Student: How can a nanobody grip a site where greasy methionine and phenylalanine side chains lie beside charged ones? The target is a bacterial cysteine-rich CPCC domain-containing protein.

Target sequence: MRKLFRKNNTKLRCPCCNYKTLKEFGNYDICPVCFWEDDGVVDLDIISGPNHISLRQAQRNFMMFGGCDEHALSFVRKPKANEY

Starting nanobody: QVKLEESGGGLVQAGRSLRLSCAASEHDPSIVSMGWFRQAPGKERESVAVIRFRVDVISYADSVKGRFTISRDNAKKTLYLQMNSLKPEDTAVYYCAAIQLTSGLTESWGQGTQVTVSS

A model of the two together, with the target as the first chain:
Amino acid sequence: MRKLFRKNNTKLRCPCCNYKTLKEFGNYDICPVCFWEDDGVVDLDIISGPNHISLRQAQRNFMMFGGCDEHALSFVRKPKANEY
Amino acid sequence: QVKLEESGGGLVQAGRSLRLSCAASEHDPSIVSMGWFRQAPGKERESVAVIRFRVDVISYADSVKGRFTISRDNAKKTLYLQMNSLKPEDTAVYYCAAIQLTSGLTESWGQGTQVTVSS
Repeated sequence: MRKLFRKNNTKLRCPCCNYKTLKEFGNYDICPVCFWEDDGVVDLDIISGPNHISLRQAQRNFMMFGGCDEHALSFVRKPKANEY
Repeated sequence: QVKLEESGGGLVQAGRSLRLSCAASEHDPSIVSMGWFRQAPGKERESVAVIRFRVDVISYADSVKGRFTISRDNAKKTLYLQMNSLKPEDTAVYYCAAIQLTSGLTESWGQGTQVTVSS
């Protein structure tokens, strides 16, 4: 019974918006809530290749207007209840 | 560009409540978010509570969850912050901000209102 309910698909928190949206860390998945592309960068000040901004700037952008950058605003969605 | 003016700050004893108001000079459908931010002496400005209108989401800083409530009255063009169970750590200048999206993003900030919580 416990083996059948143990799941390995628990979502991980996006480093930009902190919602549980990522299947795994560093696999270039795009967070649907903030549109950050997770390239495995954890240093706040390194410029992320796919995002072209630092994680610190993306976190500020999300805090201010709900996306990792201005472009993200056309694609972001509300977090789901299980993503909090 | 929207003009913002905060009010409702002051000196208050720990455990008490205050309600901050942010009056906007005009109703502007290009506003994509509004929020309250605060800055204590010697610290960086931090987010307190933000409404993101496009996705209809309200977010709070962990330190204020359950104590503070952000709300907006569109008819009065006013953003509110109800601050309950105030702590000395909440002492700061509180700023209202709005983000407008037209051809680009524009940040507008009020001048701030001081909140001082005595123990």

Tutor: It has to cover nonpolar surface without stranding polar groups away from water. Every structure here is modelled, and every verdict on binding is a prediction drawn from such a model, not a measurement. Numbering runs sequentially along each chain.

At the start, the nanobody's CDR3 and framework cover the target's helical Met63, Met64 and Phe65, while CDR2 reaches the target loop from Val76 to Lys78.

Student: What does the first trial, p.Val55Asp, do?

Tutor: It ranks about the same, so the starting design stays. In CDR2, Val55 lies against the target's Val76, Arg77 and Lys78, while aspartate keeps only Lys78. Elsewhere the binder gains packing on target Met64 but loses a contact with Phe65 and a salt bridge to Arg60. Gains and losses may cancel.

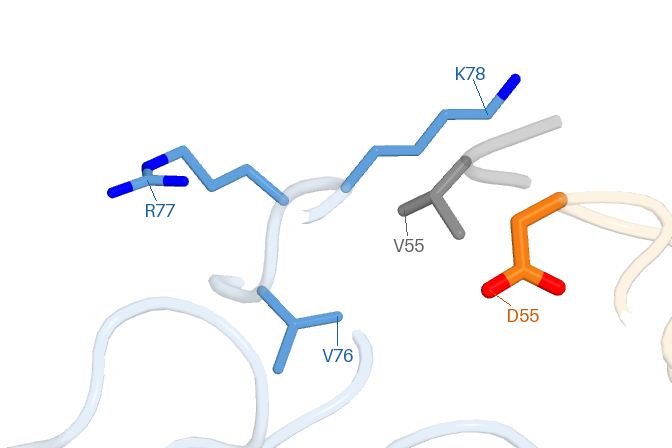
The p.Val55Asp substitution beside Val76, Arg77 and Lys78, with the old side chain gray, the new one orange and target residues blue. In every panel, a dashed line is a polar contact in that particular model; the text follows the consensus of the predictions, so the two can differ.

Student: And p.Ile99Val, in CDR3?

Tutor: That is predicted to improve binding, and it becomes the best design so far. Valine is one carbon smaller, yet meets the same target residues, Met64 and Phe65. The contacts don't explain the gain.

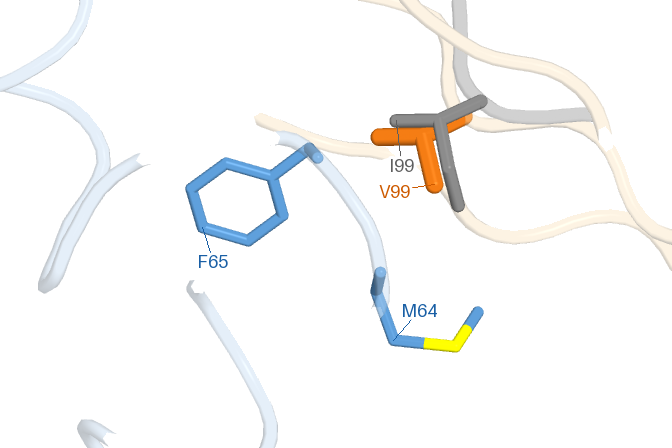
The p.Ile99Val substitution beside target Met64 and Phe65.

Student: What about p.Val99Leu?

Tutor: It ranks far lower. Valine rests on the target's Met64 and Phe65, whereas leucine yields no reliable model of the complex. Valine and isoleucine branch at the beta carbon and leucine one carbon farther out, so shape may matter as much as greasiness.

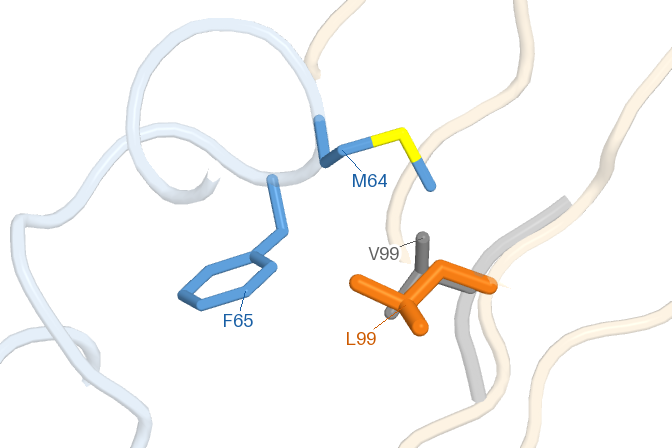
The p.Val99Leu substitution with target Met64 and Phe65.

Student: How does p.Ser33Asn fare in CDR1?

Tutor: The calculation strongly disfavors it. Ser33 hydrogen-bonds to the backbone of target Met64 and touches Phe65; with asparagine, no dependable pose emerges. Perhaps the larger side chain cannot fit so near the target's backbone.

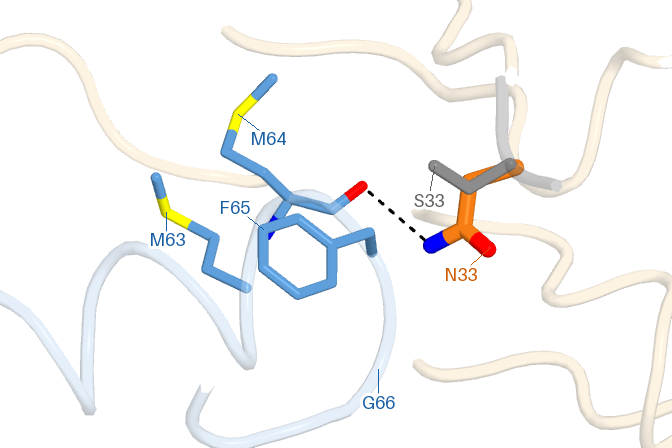
The p.Ser33Asn substitution near target Met63, Met64, Phe65 and Gly66.

Student: What happens with p.Asp56Tyr, in CDR2?

Tutor: It is expected to be a weaker binder. Both residues only graze the target's Lys78, so the ring finds no new surface. Losing a negative charge near that lysine might matter, but the contacts don't settle it.

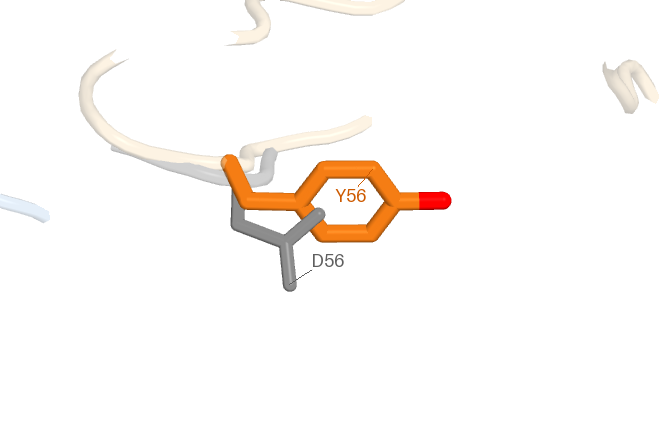
The p.Asp56Tyr substitution, with no target residue close enough to draw.

Student: And p.Val55Met?

Tutor: This ranks lower. Methionine keeps valine's contacts with target Val76 and Arg77 and adds Lys78, but the binder's Ser33 comes away from target Phe65. A longer, more flexible chain may fit less snugly despite touching more.

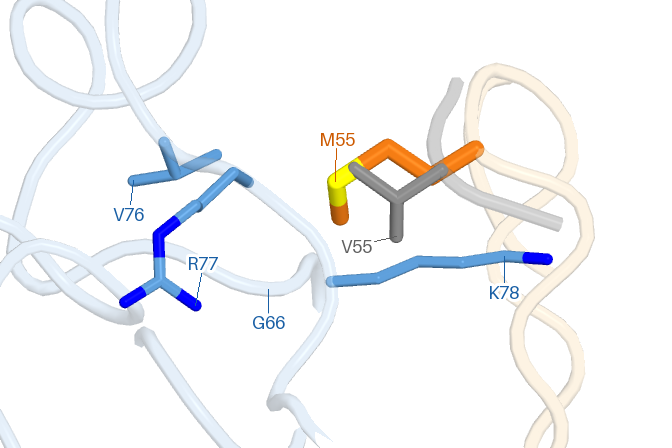
The p.Val55Met substitution among target Gly66, Val76, Arg77 and Lys78.

Student: What does p.Asp56Ile give?

Tutor: It is predicted to impair binding. Like aspartate, isoleucine hardly reaches target Lys78. As with tyrosine, the charge is apparently given up for no useful packing.

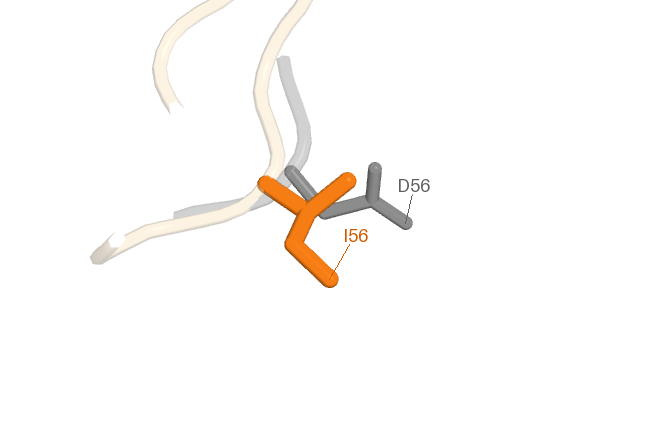
The p.Asp56Ile substitution, with no target residue near enough to show.

Student: How about p.Val99Ser?

Tutor: A much weaker binder is expected. Serine only brushes the target's Met64 and Phe65, where valine sits firmly, though binder Leu105 picks up target Leu73. A small hydroxyl group probably leaves this nonpolar patch poorly covered.

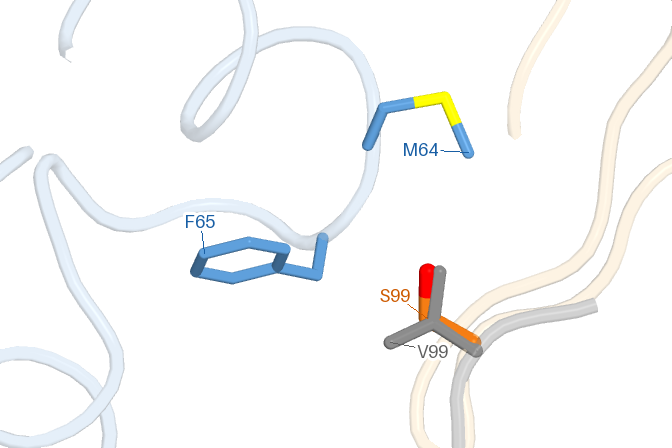
The p.Val99Ser substitution facing target Met64 and Phe65.

Student: What comes of p.Arg52Val, in CDR2?

Tutor: The calculation disfavors it. Arginine stretches along the target's Phe62, Phe65 and Gly66, and valine loses Phe62. Binder Asp56 gains a salt bridge to target Lys78, and binder Val57 moves from Lys78 to Pro79, but the binder's Ser33 and Ser47 lose packing on Phe65 and Met63, respectively. Arginine's reach seems useful here.

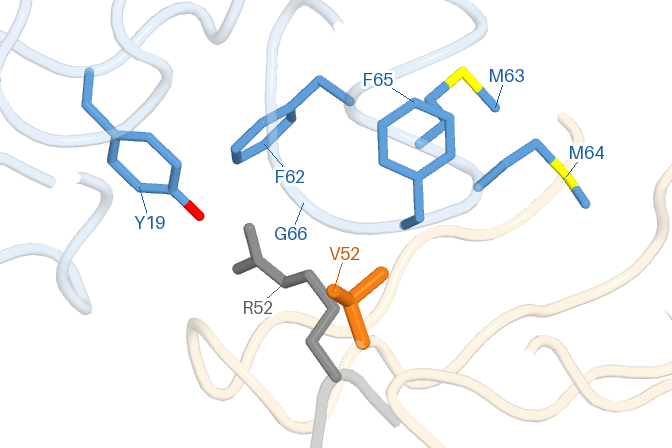
The p.Arg52Val substitution with target Tyr19 and Phe62 through Gly66.

Student: And p.Arg54Lys, in the same loop?

Tutor: The ranking is essentially unchanged, so arginine stays. It skims the target's Leu73 and Ser74, and lysine skims just Leu73. With so little contact, two long, positive side chains may be interchangeable.

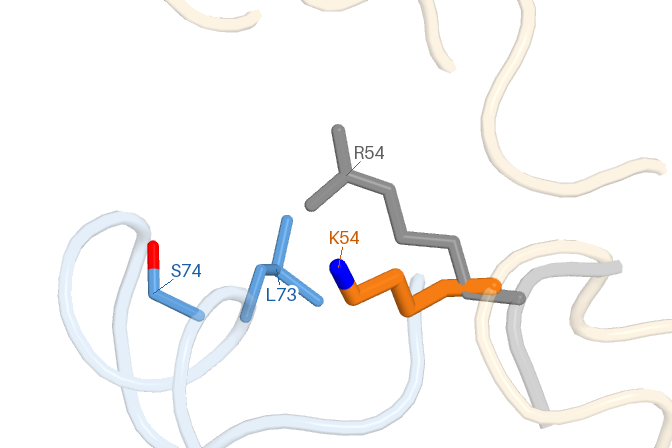
The p.Arg54Lys substitution near target Leu73 and Ser74.

Student: What about p.Val55Lys?

Tutor: It is predicted to impair binding severely. Valine's packing on target Val76 and Arg77 gives way to a complex that cannot be placed with confidence. A long, positive side chain next to the target's Arg77 and Lys78 plausibly brings both crowding and repulsion.

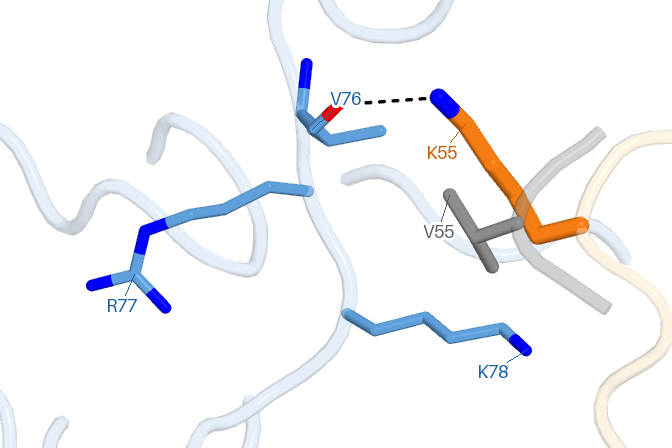
The p.Val55Lys substitution beside target Val76, Arg77 and Lys78.

Student: How does p.Val57Thr do?

Tutor: The calculation favors it, and it joins Val99 in the best design so far. Valine at this CDR2 position leans on target Lys78, whereas threonine settles against Tyr19 and Pro79. Binder Arg52 gains a hydrogen bond to the backbone of target Met63, while framework Trp109 leaves target Met64. Swapping a methyl for a hydroxyl keeps the shape and may suit a partly exposed spot, letting the loop seat differently.

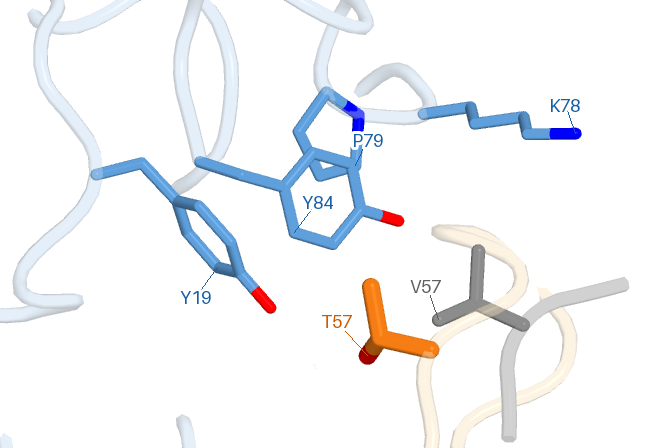
The p.Val57Thr substitution among target Tyr19, Lys78, Pro79 and Tyr84.

Student: With Thr57 in place, what does p.Val55Asp do?

Tutor: It now ranks far lower. Here Val55 nestles among the target's Phe62, Gly66, Val76 and Arg77, while aspartate scarcely touches Lys78. Despite some new packing on target Met64, binder Arg54 loses its hydrogen bond to the backbone of target Leu73, and binder Val99 loses Phe65. Valine appears more enclosed than in the starting design, which could explain why the same substitution cost nothing there.

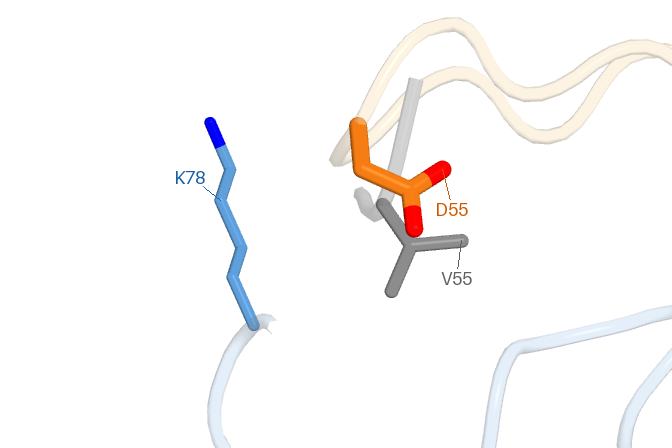
The p.Val55Asp substitution near target Lys78, with the old binder laid onto the new pose.

Student: And p.Ser33Asp?

Tutor: It is strongly disfavored by the calculation. Serine donates a hydrogen bond or otherwise pairs with the backbone of target Met64, and aspartate gives no trustworthy pose. Since neutral asparagine also ranks far lower, size is a likelier common cause than charge.

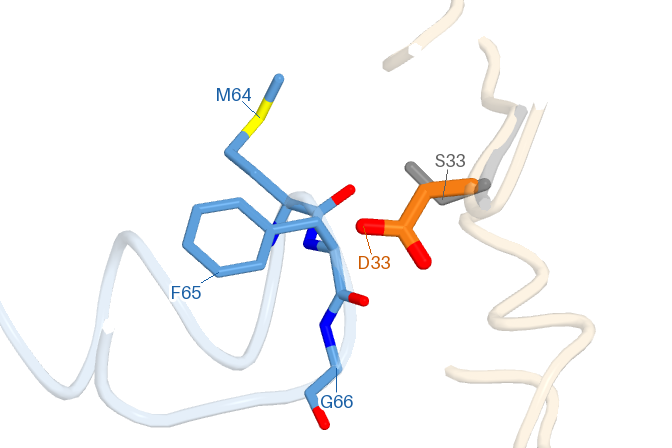
The p.Ser33Asp substitution near target Met64, Phe65 and Gly66, with the variant laid onto the earlier design's pose.

Student: What does p.Asp56Tyr do in this background?

Tutor: Again it ranks lower. Asp56 now lies against target Lys78 and forms a salt bridge with it, which tyrosine, only glancing off the lysine, cannot replace. That supports a role for the charge, although tyrosine also ranks lower when no bridge is modelled.

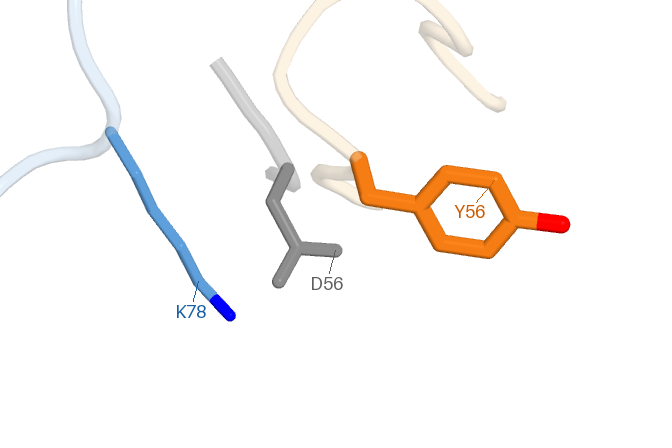
The p.Asp56Tyr substitution beside target Lys78.

Student: And p.Val99Ile?

Tutor: This is expected to be a stronger binder and becomes the best design so far. Both residues contact the target's Met64 and Phe65. Meanwhile binder Phe37 loses target Met63, and binder Glu107 loses both Met64 and its salt bridge to Arg60, so the contacts don't account for the gain. The earlier preference is reversed, perhaps because of Thr57, perhaps through variability in the calculation.

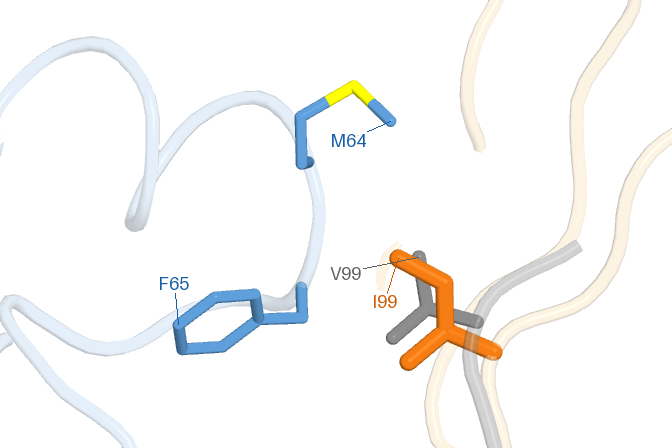
The p.Val99Ile substitution against target Met64 and Phe65.

Student: Which design is best overall?

Tutor: That last one. It ranks far higher than the start and has a confidently modelled interface. With position 99 back to isoleucine, its only net substitution is p.Val57Thr.

Final sequence: QVKLEESGGGLVQAGRSLRLSCAASEHDPSIVSMGWFRQAPGKERESVAVIRFRVDTISYADSVKGRFTISRDNAKKTLYLQMNSLKPEDTAVYYCAAIQLTSGLTESWGQGTQVTVSS

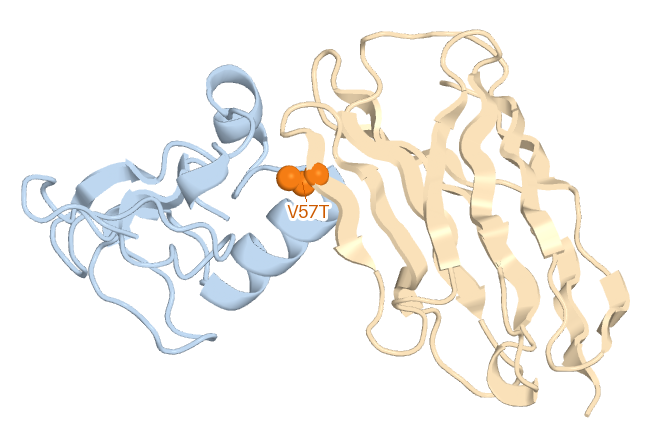
The final complex, with the target pale blue, the binder pale orange and the changed side chain, Thr57, as orange spheres.

Student: So what does this target want from a binder?

Tutor: The predictions favor a close fit around the target's Phe62 to Gly66. On the binder, that means beta-branched, nonpolar isoleucine or valine at 99, small Ser33 bonding to the target backbone, and long Arg52 supplying both packing and backbone hydrogen bonds. The binder's Phe37, Ser47, Val50, Leu101 and Leu105 also contribute contacts, though no trial tests them.

Along the target's Val76 to Pro79 loop, they favor compact Val55, negative Asp56 facing target Lys78, and Thr57 against target Tyr19 and Pro79. Binder position 54 accepts arginine or lysine.

They argue against asparagine or aspartate at 33, leucine or serine at 99, valine at 52, and tyrosine or isoleucine at 56. At 55 they disfavor methionine and lysine, and also aspartate once the valine is closely surrounded.